A helical minibinder against phosphoserine phosphatase

The binder covers a largely helical patch on phosphoserine phosphatase from Alteromonadales. One part of this surface presents aromatic side chains and a lysine, followed by a short polar loop. Another is a helical stretch in which aliphatic side chains lie among amides and an aspartate. The binder, a miniprotein of 63 residues, meets the patch with two helices.

Target sequence: MTNKYQSYAFFDVDNTLINIKSMFSFLEFYEKYSDIQHQIKKSEKAHFLELAKNNSNRNLTNKAYYQLFKGVPATHFYQCAQLWSADLINTLDSLLLESTVQQLNEHKKSGVGIVFVSGSFPELLEPIIKKLGADACLATQIVQENGVITGEIKPPQTIGDGKALAVQAFLKSHKVSAEQCYAYGDDISDAPMLHAVGSATIIIGNEHLEAEAKKHQWKILQAKN

Starting binder sequence: MLEPQIAGLSPNVRRRSREAWRKLLKNRGIREDSGDPDNRRRLREALYAVVKFARYLVRREAQ

Predicted complex (target, then binder):
Amino acid sequence: MTNKYQSYAFFDVDNTLINIKSMFSFLEFYEKYSDIQHQIKKSEKAHFLELAKNNSNRNLTNKAYYQLFKGVPATHFYQCAQLWSADLINTLDSLLLESTVQQLNEHKKSGVGIVFVSGSFPELLEPIIKKLGADACLATQIVQENGVITGEIKPPQTIGDGKALAVQAFLKSHKVSAEQCYAYGDDISDAPMLHAVGSATIIIGNEHLEAEAKKHQWKILQAKN
Amino acid sequence: MLEPQIAGLSPNVRRRSREAWRKLLKNRGIREDSGDPDNRRRLREALYAVVKFARYLVRREAQ
Repeated sequence: MTNKYQSYAFFDVDNTLINIKSMFSFLEFYEKYSDIQHQIKKSEKAHFLELAKNNSNRNLTNKAYYQLFKGVPATHFYQCAQLWSADLINTLDSLLLESTVQQLNEHKKSGVGIVFVSGSFPELLEPIIKKLGADACLATQIVQENGVITGEIKPPQTIGDGKALAVQAFLKSHKVSAEQCYAYGDDISDAPMLHAVGSATIIIGNEHLEAEAKKHQWKILQAKN
Repeated sequence: MLEPQIAGLSPNVRRRSREAWRKLLKNRGIREDSGDPDNRRRLREALYAVVKFARYLVRREAQ
């Protein structure tokens, strides 16, 4: 792929650019929409919710999310994602976080490439990618075998250290210096990605990330909605 | 094809269903006017999915 950018801005999406927990929203839709033969097992959902509630291991929680869909026909899974995504467009403008979107638009005007980095998957991100004009998306690659979702995901997992690895691989392949790049996040799990670039900015609201930002003199934004 | 199935529903539900329909057909490369048997089967599957989605939207509105 021919690189047309000298610099990139990497954005976490949920609670950085948009005021939504998109994977939770999709799960809620999926359960209300899908017929009984495609329903998620109650025990698997309970396990996932306990991991998410503790918030002690984002990598494990993210993997457990995709395991919820083990055994679902891929055509059904992605149909649900497409329907959810199509409907998100109707509320997307009201969900945008103004301060961060303003930064994204300033980067676009300056000729900086826009890259989304997320533990979600491309089909859920599609509406925001199109709305904001992202040039690339580093997100979860879901595994299917014989037309069925396996519950597995392909490395690197775009969470925590995996976000940093994905960013670093992207910059290497595009031959762009990390020092010239920007990153934006809202959670302590974004810290590795934020450390991987020359100019980091956080969205205020997570005390652990705020402490890290203060220590490293990262910029701090208020996310408006 | 979709319109008869949603005609009695609220304007909001009809609009959102049309958006879902157009997007689903575009993403799947399904044509409404093709006589190809595989395309016709996929079109019927898409119709079922969007009509079911419209019923979901009705339930959501009622909440």

All structures here are predicted, and every verdict on binding is computed from them rather than measured. Each variant is made from, and compared with, the best design so far, called the parent.

In the starting design, the binder's first helix runs R15, R16 and E19 past target N90, with R16 also forming a salt bridge to target D87. Farther along, binder K23, L24 and R28 rest against target A86, Q82 and Q79, respectively. On the second helix, binder F53 settles among target F29, Y33, L83 and D87, flanked by binder A49, K52 and Y56.

Once Y56F+R60V is introduced, the design is predicted to become a far weaker binder. In the parent, binder Y56 lies against target F29 and K32, and binder R60 forms a salt bridge with target D87. The variant docks differently, with F56 beside target Q79 and Q82 and V60 lacking a lasting partner. A hydroxyl and a positive charge disappear together, so neither loss can be blamed alone.

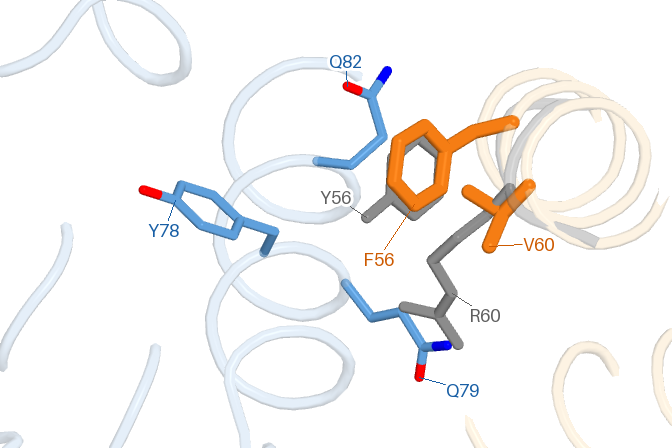
Y56F+R60V near target Y78, Q79 and Q82, with the parent laid onto the new pose, old side chains in gray, new ones in orange and target residues in blue. Throughout, dashed lines are the polar contacts of just the one model drawn; only those that persist from model to model count as bonds in the text.

The change R60E has the predicted effect of a much looser hold on the target. The parent's arginine pairs with target D87, whereas the variant cannot be placed on the target with confidence. Exchanging a salt bridge for a possible encounter between carboxylates may be costly in this particular parent.

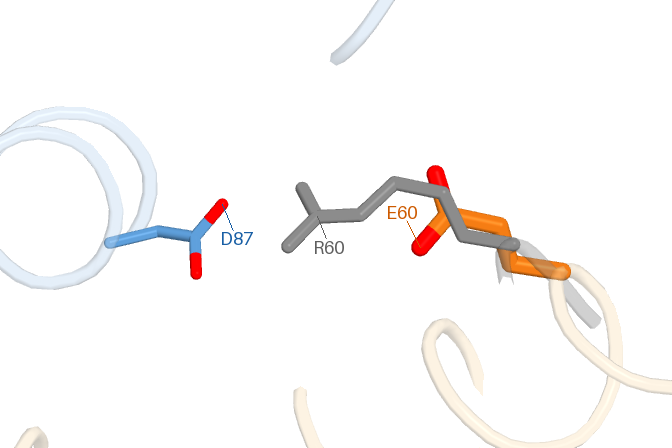
R60E, shown with target D87.

R40Q probably leaves the binder holding the target about as tightly, according to the predictions. Neither arginine nor glutamine at this position on the second helix keeps a contact with the target, which may be why the charge is dispensable. The mutation is not carried forward.

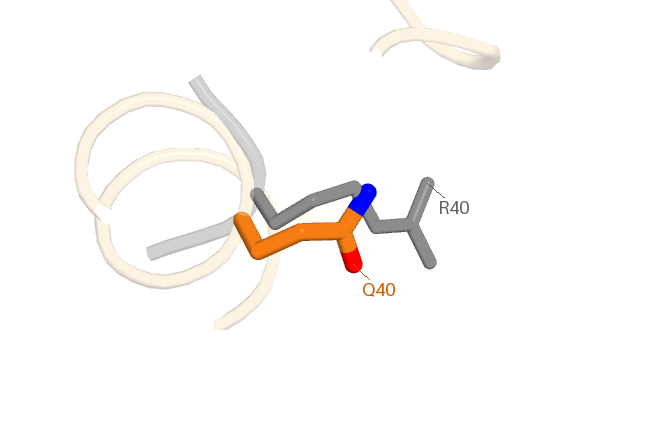
R40Q, with no target residue close enough to be drawn.

With Y56L in place, the modelled binder appears to fall far short of the parent. Tyrosine rests on target F29 and K32, while the leucine variant has no reliable docking arrangement. A broad aromatic ring can cover both a neighbouring ring and the methylene groups of a lysine, and the shorter, branched leucine is plausibly a poor substitute despite being hydrophobic.

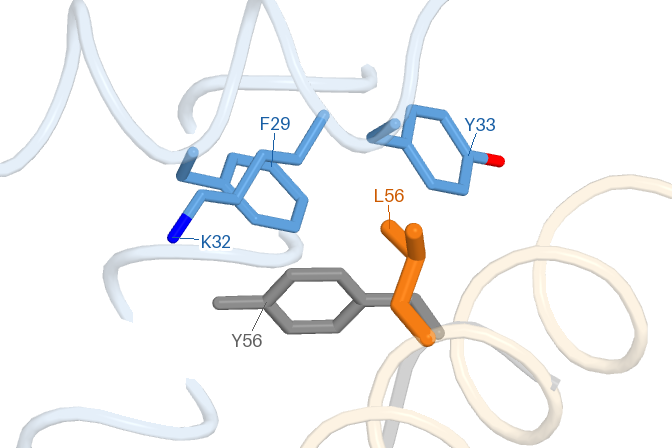
Y56L laid onto the parent's pose, with target F29, K32 and Y33.

The computed effect of R16H+R60H on binding, judged against the parent, is a large reduction. Both binder arginines form salt bridges with target D87, and R16 also leans on target N90. The variant adopts another pose, in which H16 only grazes target Q79 and H60 has no consistent contact. Histidine is shorter and mostly uncharged at neutral pH, so the pair probably leaves D87 without a suitable partner.

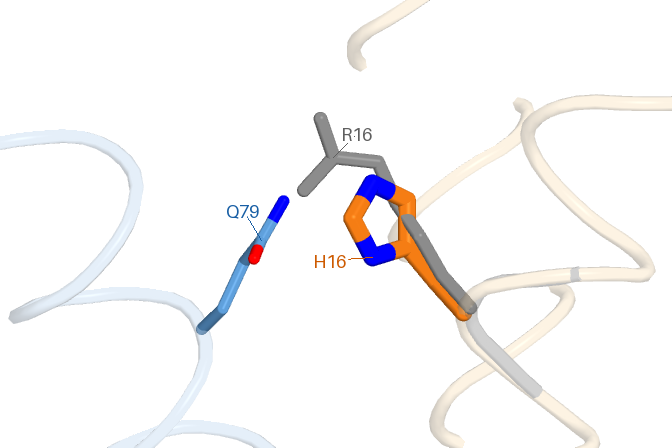
R16H and target Q79, with the parent laid onto the new pose.

Once A20L+N27Q is introduced, the binder becomes much weaker in the predictions. Both parent residues lie on the first helix and make only glancing contact, A20 with target L83 and A86, and N27 with target Q82. No dependable pose emerges for the variant. Leucine may be too large for the space above the target helix, although it is not tested alone.

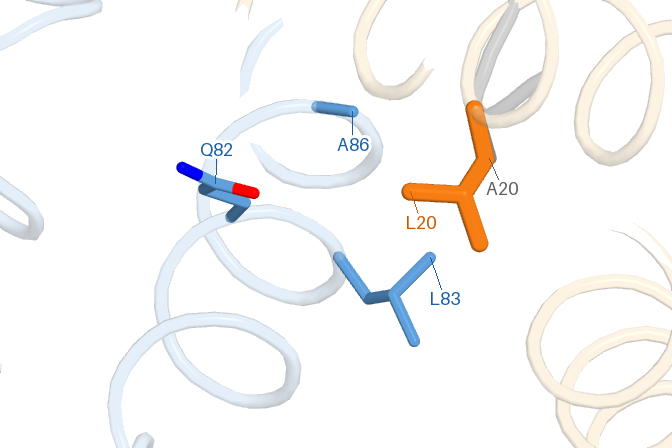
A20L laid onto the parent's pose, with target Q82, L83 and A86.

The change is A49Q+K52L, and the expected hold on the target is far looser. In the parent, binder A49 sits against target Q79 and hydrogen-bonds through its backbone to target Y33. Binder K52 lies along Y33, hydrogen-bonds to its backbone and pairs with target D35. The variant's placement is uncertain. Leucine cannot reproduce the lysine's polar interactions, and glutamine may crowd the alanine's site, so either mutation could be responsible.

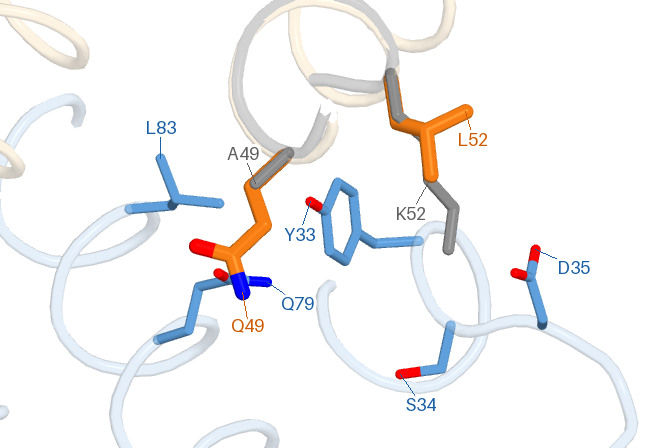
A49Q+K52L laid onto the parent's pose, with target Y33, S34, D35, Q79 and L83.

N27Q+A49G probably leaves the binder attached less tightly, as modelled. Binder Q27 rests more fully on target Q82 than the asparagine does. Binder G49 keeps the backbone hydrogen bond to target Y33 but loses the contact with target Q79. The missing methyl group and glycine's low helix propensity offer a reasonable explanation, but a cost from N27Q cannot be excluded.

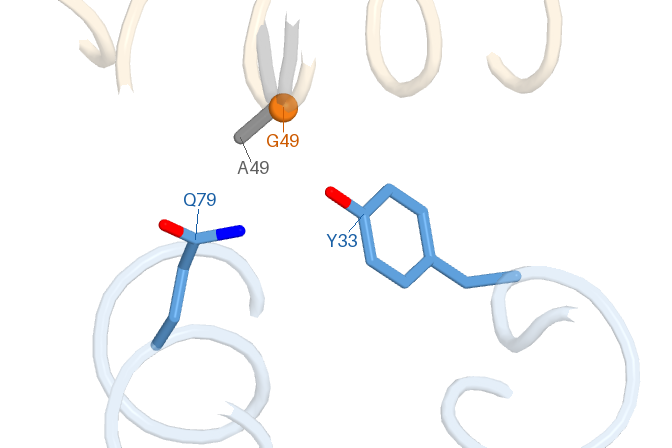
A49G, shown with target Y33 and Q79.

With E19T in place, the binder is predicted to outbind the parent. Glutamate hydrogen-bonds to target N90, and threonine keeps such a bond while also fitting against that residue. Elsewhere, binder K23 gains contact with target I89, and binder R60 loses its salt bridge to target D87. A compact side chain may allow the first helix to seat more snugly. The E19T variant becomes the parent.

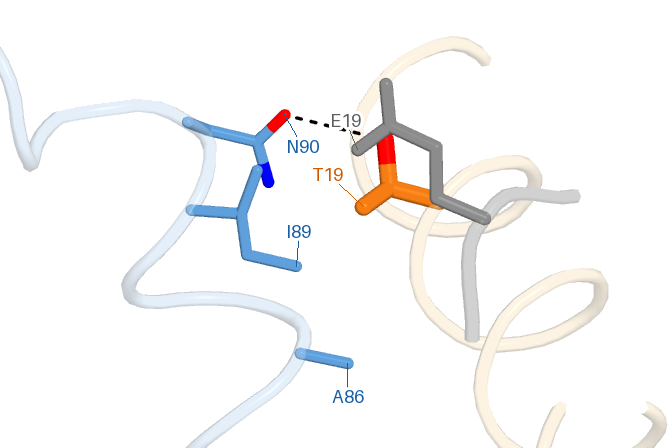
E19T, shown with target A86, I89 and N90.

The predicted effect of R60E, judged against this new parent, is a large reduction in binding. Here binder R60 lies near the like charge of target K32, so a reversal might seem helpful, yet the variant finds no trustworthy pose. There is no longer a salt bridge from R60 to lose, and the contacts do not explain the result.

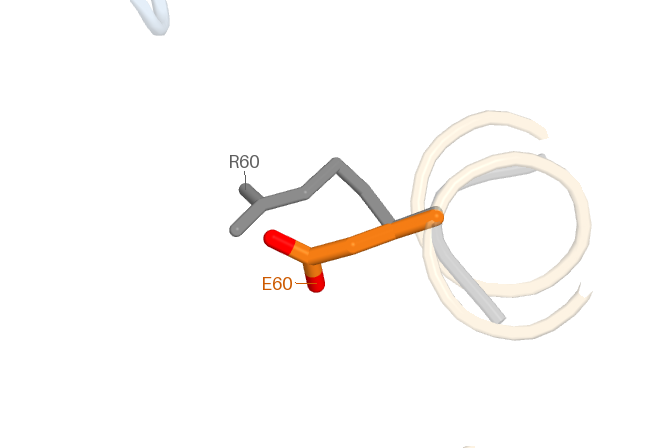
R60E laid onto the parent's pose, with no target residue near enough to be drawn.

Once T19V is introduced, the computed binding becomes neither appreciably tighter nor weaker. Valine gives up threonine's hydrogen bond and packing with target N90 and rests on target A86 instead, while binder R60 regains its salt bridge to target D87. The two side chains share a small, branched shape, which may matter more than the hydroxyl, or the gains may simply offset the losses. The parent keeps T19.

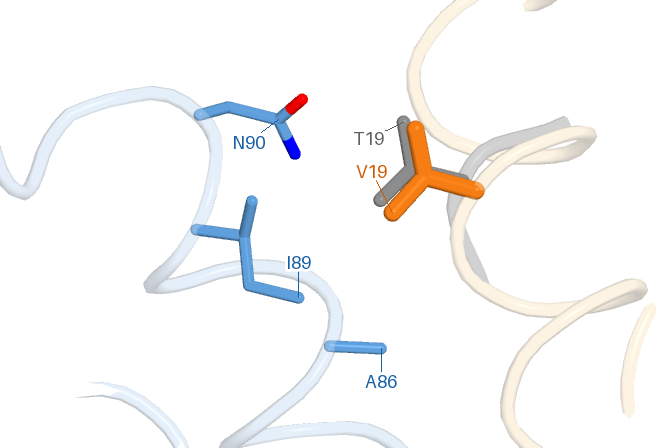
T19V, shown with target A86, I89 and N90.

The change Y48A makes the predicted hold neither noticeably tighter nor looser. Although position 48 adjoins the binder's interface residue A49, neither tyrosine nor alanine engages the target consistently. Binder K26 also ceases to lie near the like charge of target K130, without evident benefit. The parent is retained.

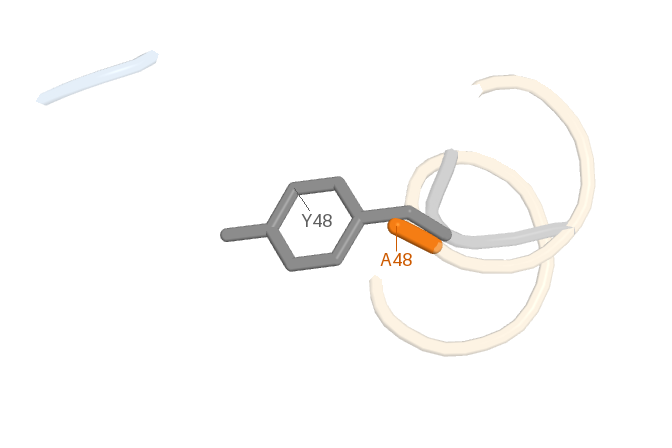
Y48A, with no target residue within drawing range.

R28H+A49I probably leaves the binder holding the target far less tightly, the predictions suggest. In this parent, binder R28 hydrogen-bonds to target Q82, and A49 retains its contacts with target Y33 and Q79. The variant cannot be docked convincingly. Isoleucine may overfill a site suited to alanine, but the histidine could also contribute.

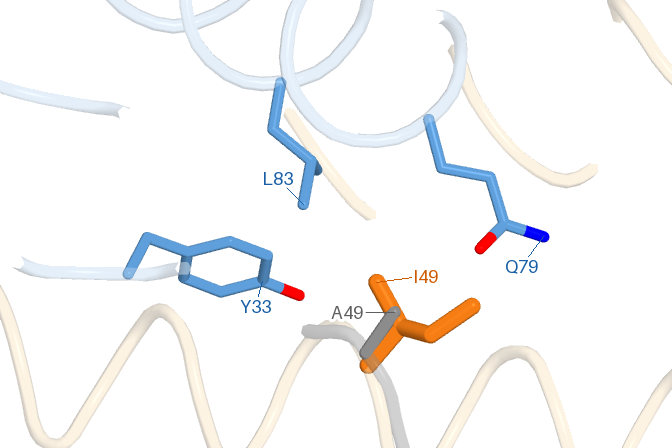
A49I, shown with target Y33, Q79 and L83.

With K26D in place, the binder appears to match the parent in modelled affinity. The mutation removes a positive charge near target K130, but the aspartate forms no lasting interaction in return. Binder L24 meanwhile moves its contact from target Q82 to L83. Repulsion between the flexible lysines is presumably mild, and K26D is not kept.

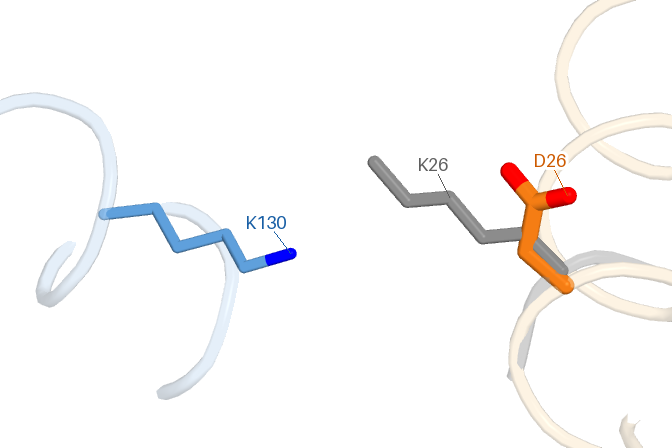
K26D, shown with target K130.

The effect of R28N+R60E on predicted binding, judged against the parent, is an improvement. Binder N28 preserves the hydrogen bond to target Q82 with a shorter, neutral side chain. Binder E60 lies against target K32 and forms a salt bridge with it, replacing a meeting of like charges. Since R60E alone does very poorly in the same parent, its value evidently depends on R28N. Perhaps the shorter residue permits a seating in which the glutamate reaches the lysine, but the contacts do not establish this, and R28N is not tested alone. Both mutations are carried forward.

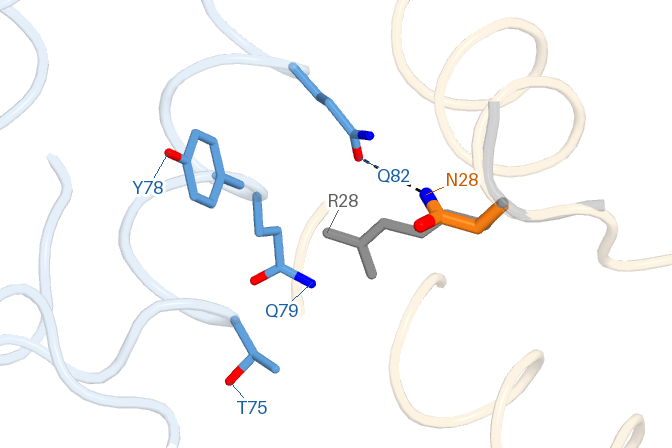
R28N, shown with target T75, Y78, Q79 and Q82.

Once T19F+K23R is introduced, the design is expected to become a far weaker binder. In the parent, binder T19 hydrogen-bonds to target N90 and binder K23 lies across target A86 and I89. Neither replacement maintains a target contact. The pose shifts, and binder K52 loses its hydrogen bond to the backbone of target Y33. A bulky ring may not fit where threonine and valine do, though its effect cannot be separated from that of K23R.

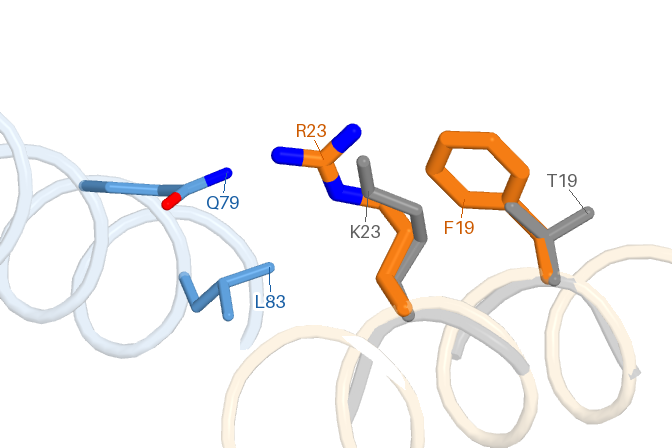
T19F+K23R and target Q79 and L83, with the parent laid onto the new pose.

The best design of the series carries E19T+R28N+R60E. It ranks far above the start in predicted binding, and its interface is modelled with confidence.

Final binder sequence: MLEPQIAGLSPNVRRRSRTAWRKLLKNNGIREDSGDPDNRRRLREALYAVVKFARYLVREEAQ

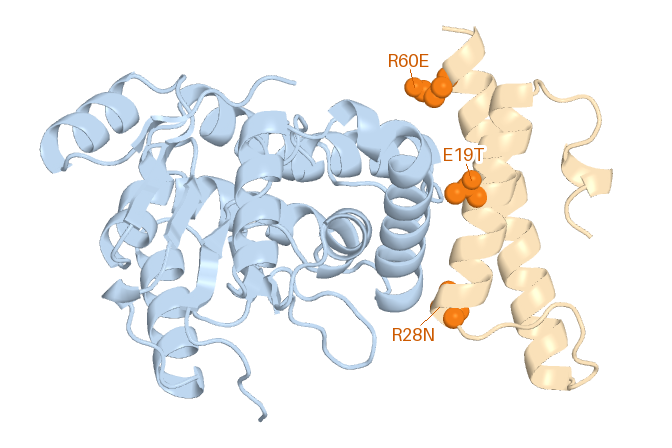
The final complex, with the target in pale blue, the binder in pale orange and side chains that differ from the start as orange spheres.

On the binder's second helix, the predictions favor aromatic residues over the target's aromatic patch: F53, which is never varied, against target F29, Y33 and L83, and Y56 against target F29 and K32. Polar interactions border these rings, with binder K52 reaching target D35 and the backbone of Y33, and binder R59 reaching the backbone of target K32. On the first helix, the favored arrangement keeps R16 paired with target D87, R15 bonded to target N90, K23 across target A86 and I89, and L24 against target Q82. Binder position 19 does best with a compact, branched residue, either threonine or valine. Asparagine at binder position 28 and glutamate at 60, facing target Q82 and K32, are favored as a pair.

The predictions argue against leucine at binder position 56, and against glutamate at 60 while arginine remains at 28. They also suggest keeping the binder's alanines at 20 and 49 and avoiding a large ring at 19, although this evidence, like that for R16, K23 and K52, comes only from paired mutations. Binder positions 26, 40 and 48 accept the substitutions tried with little change in predicted binding.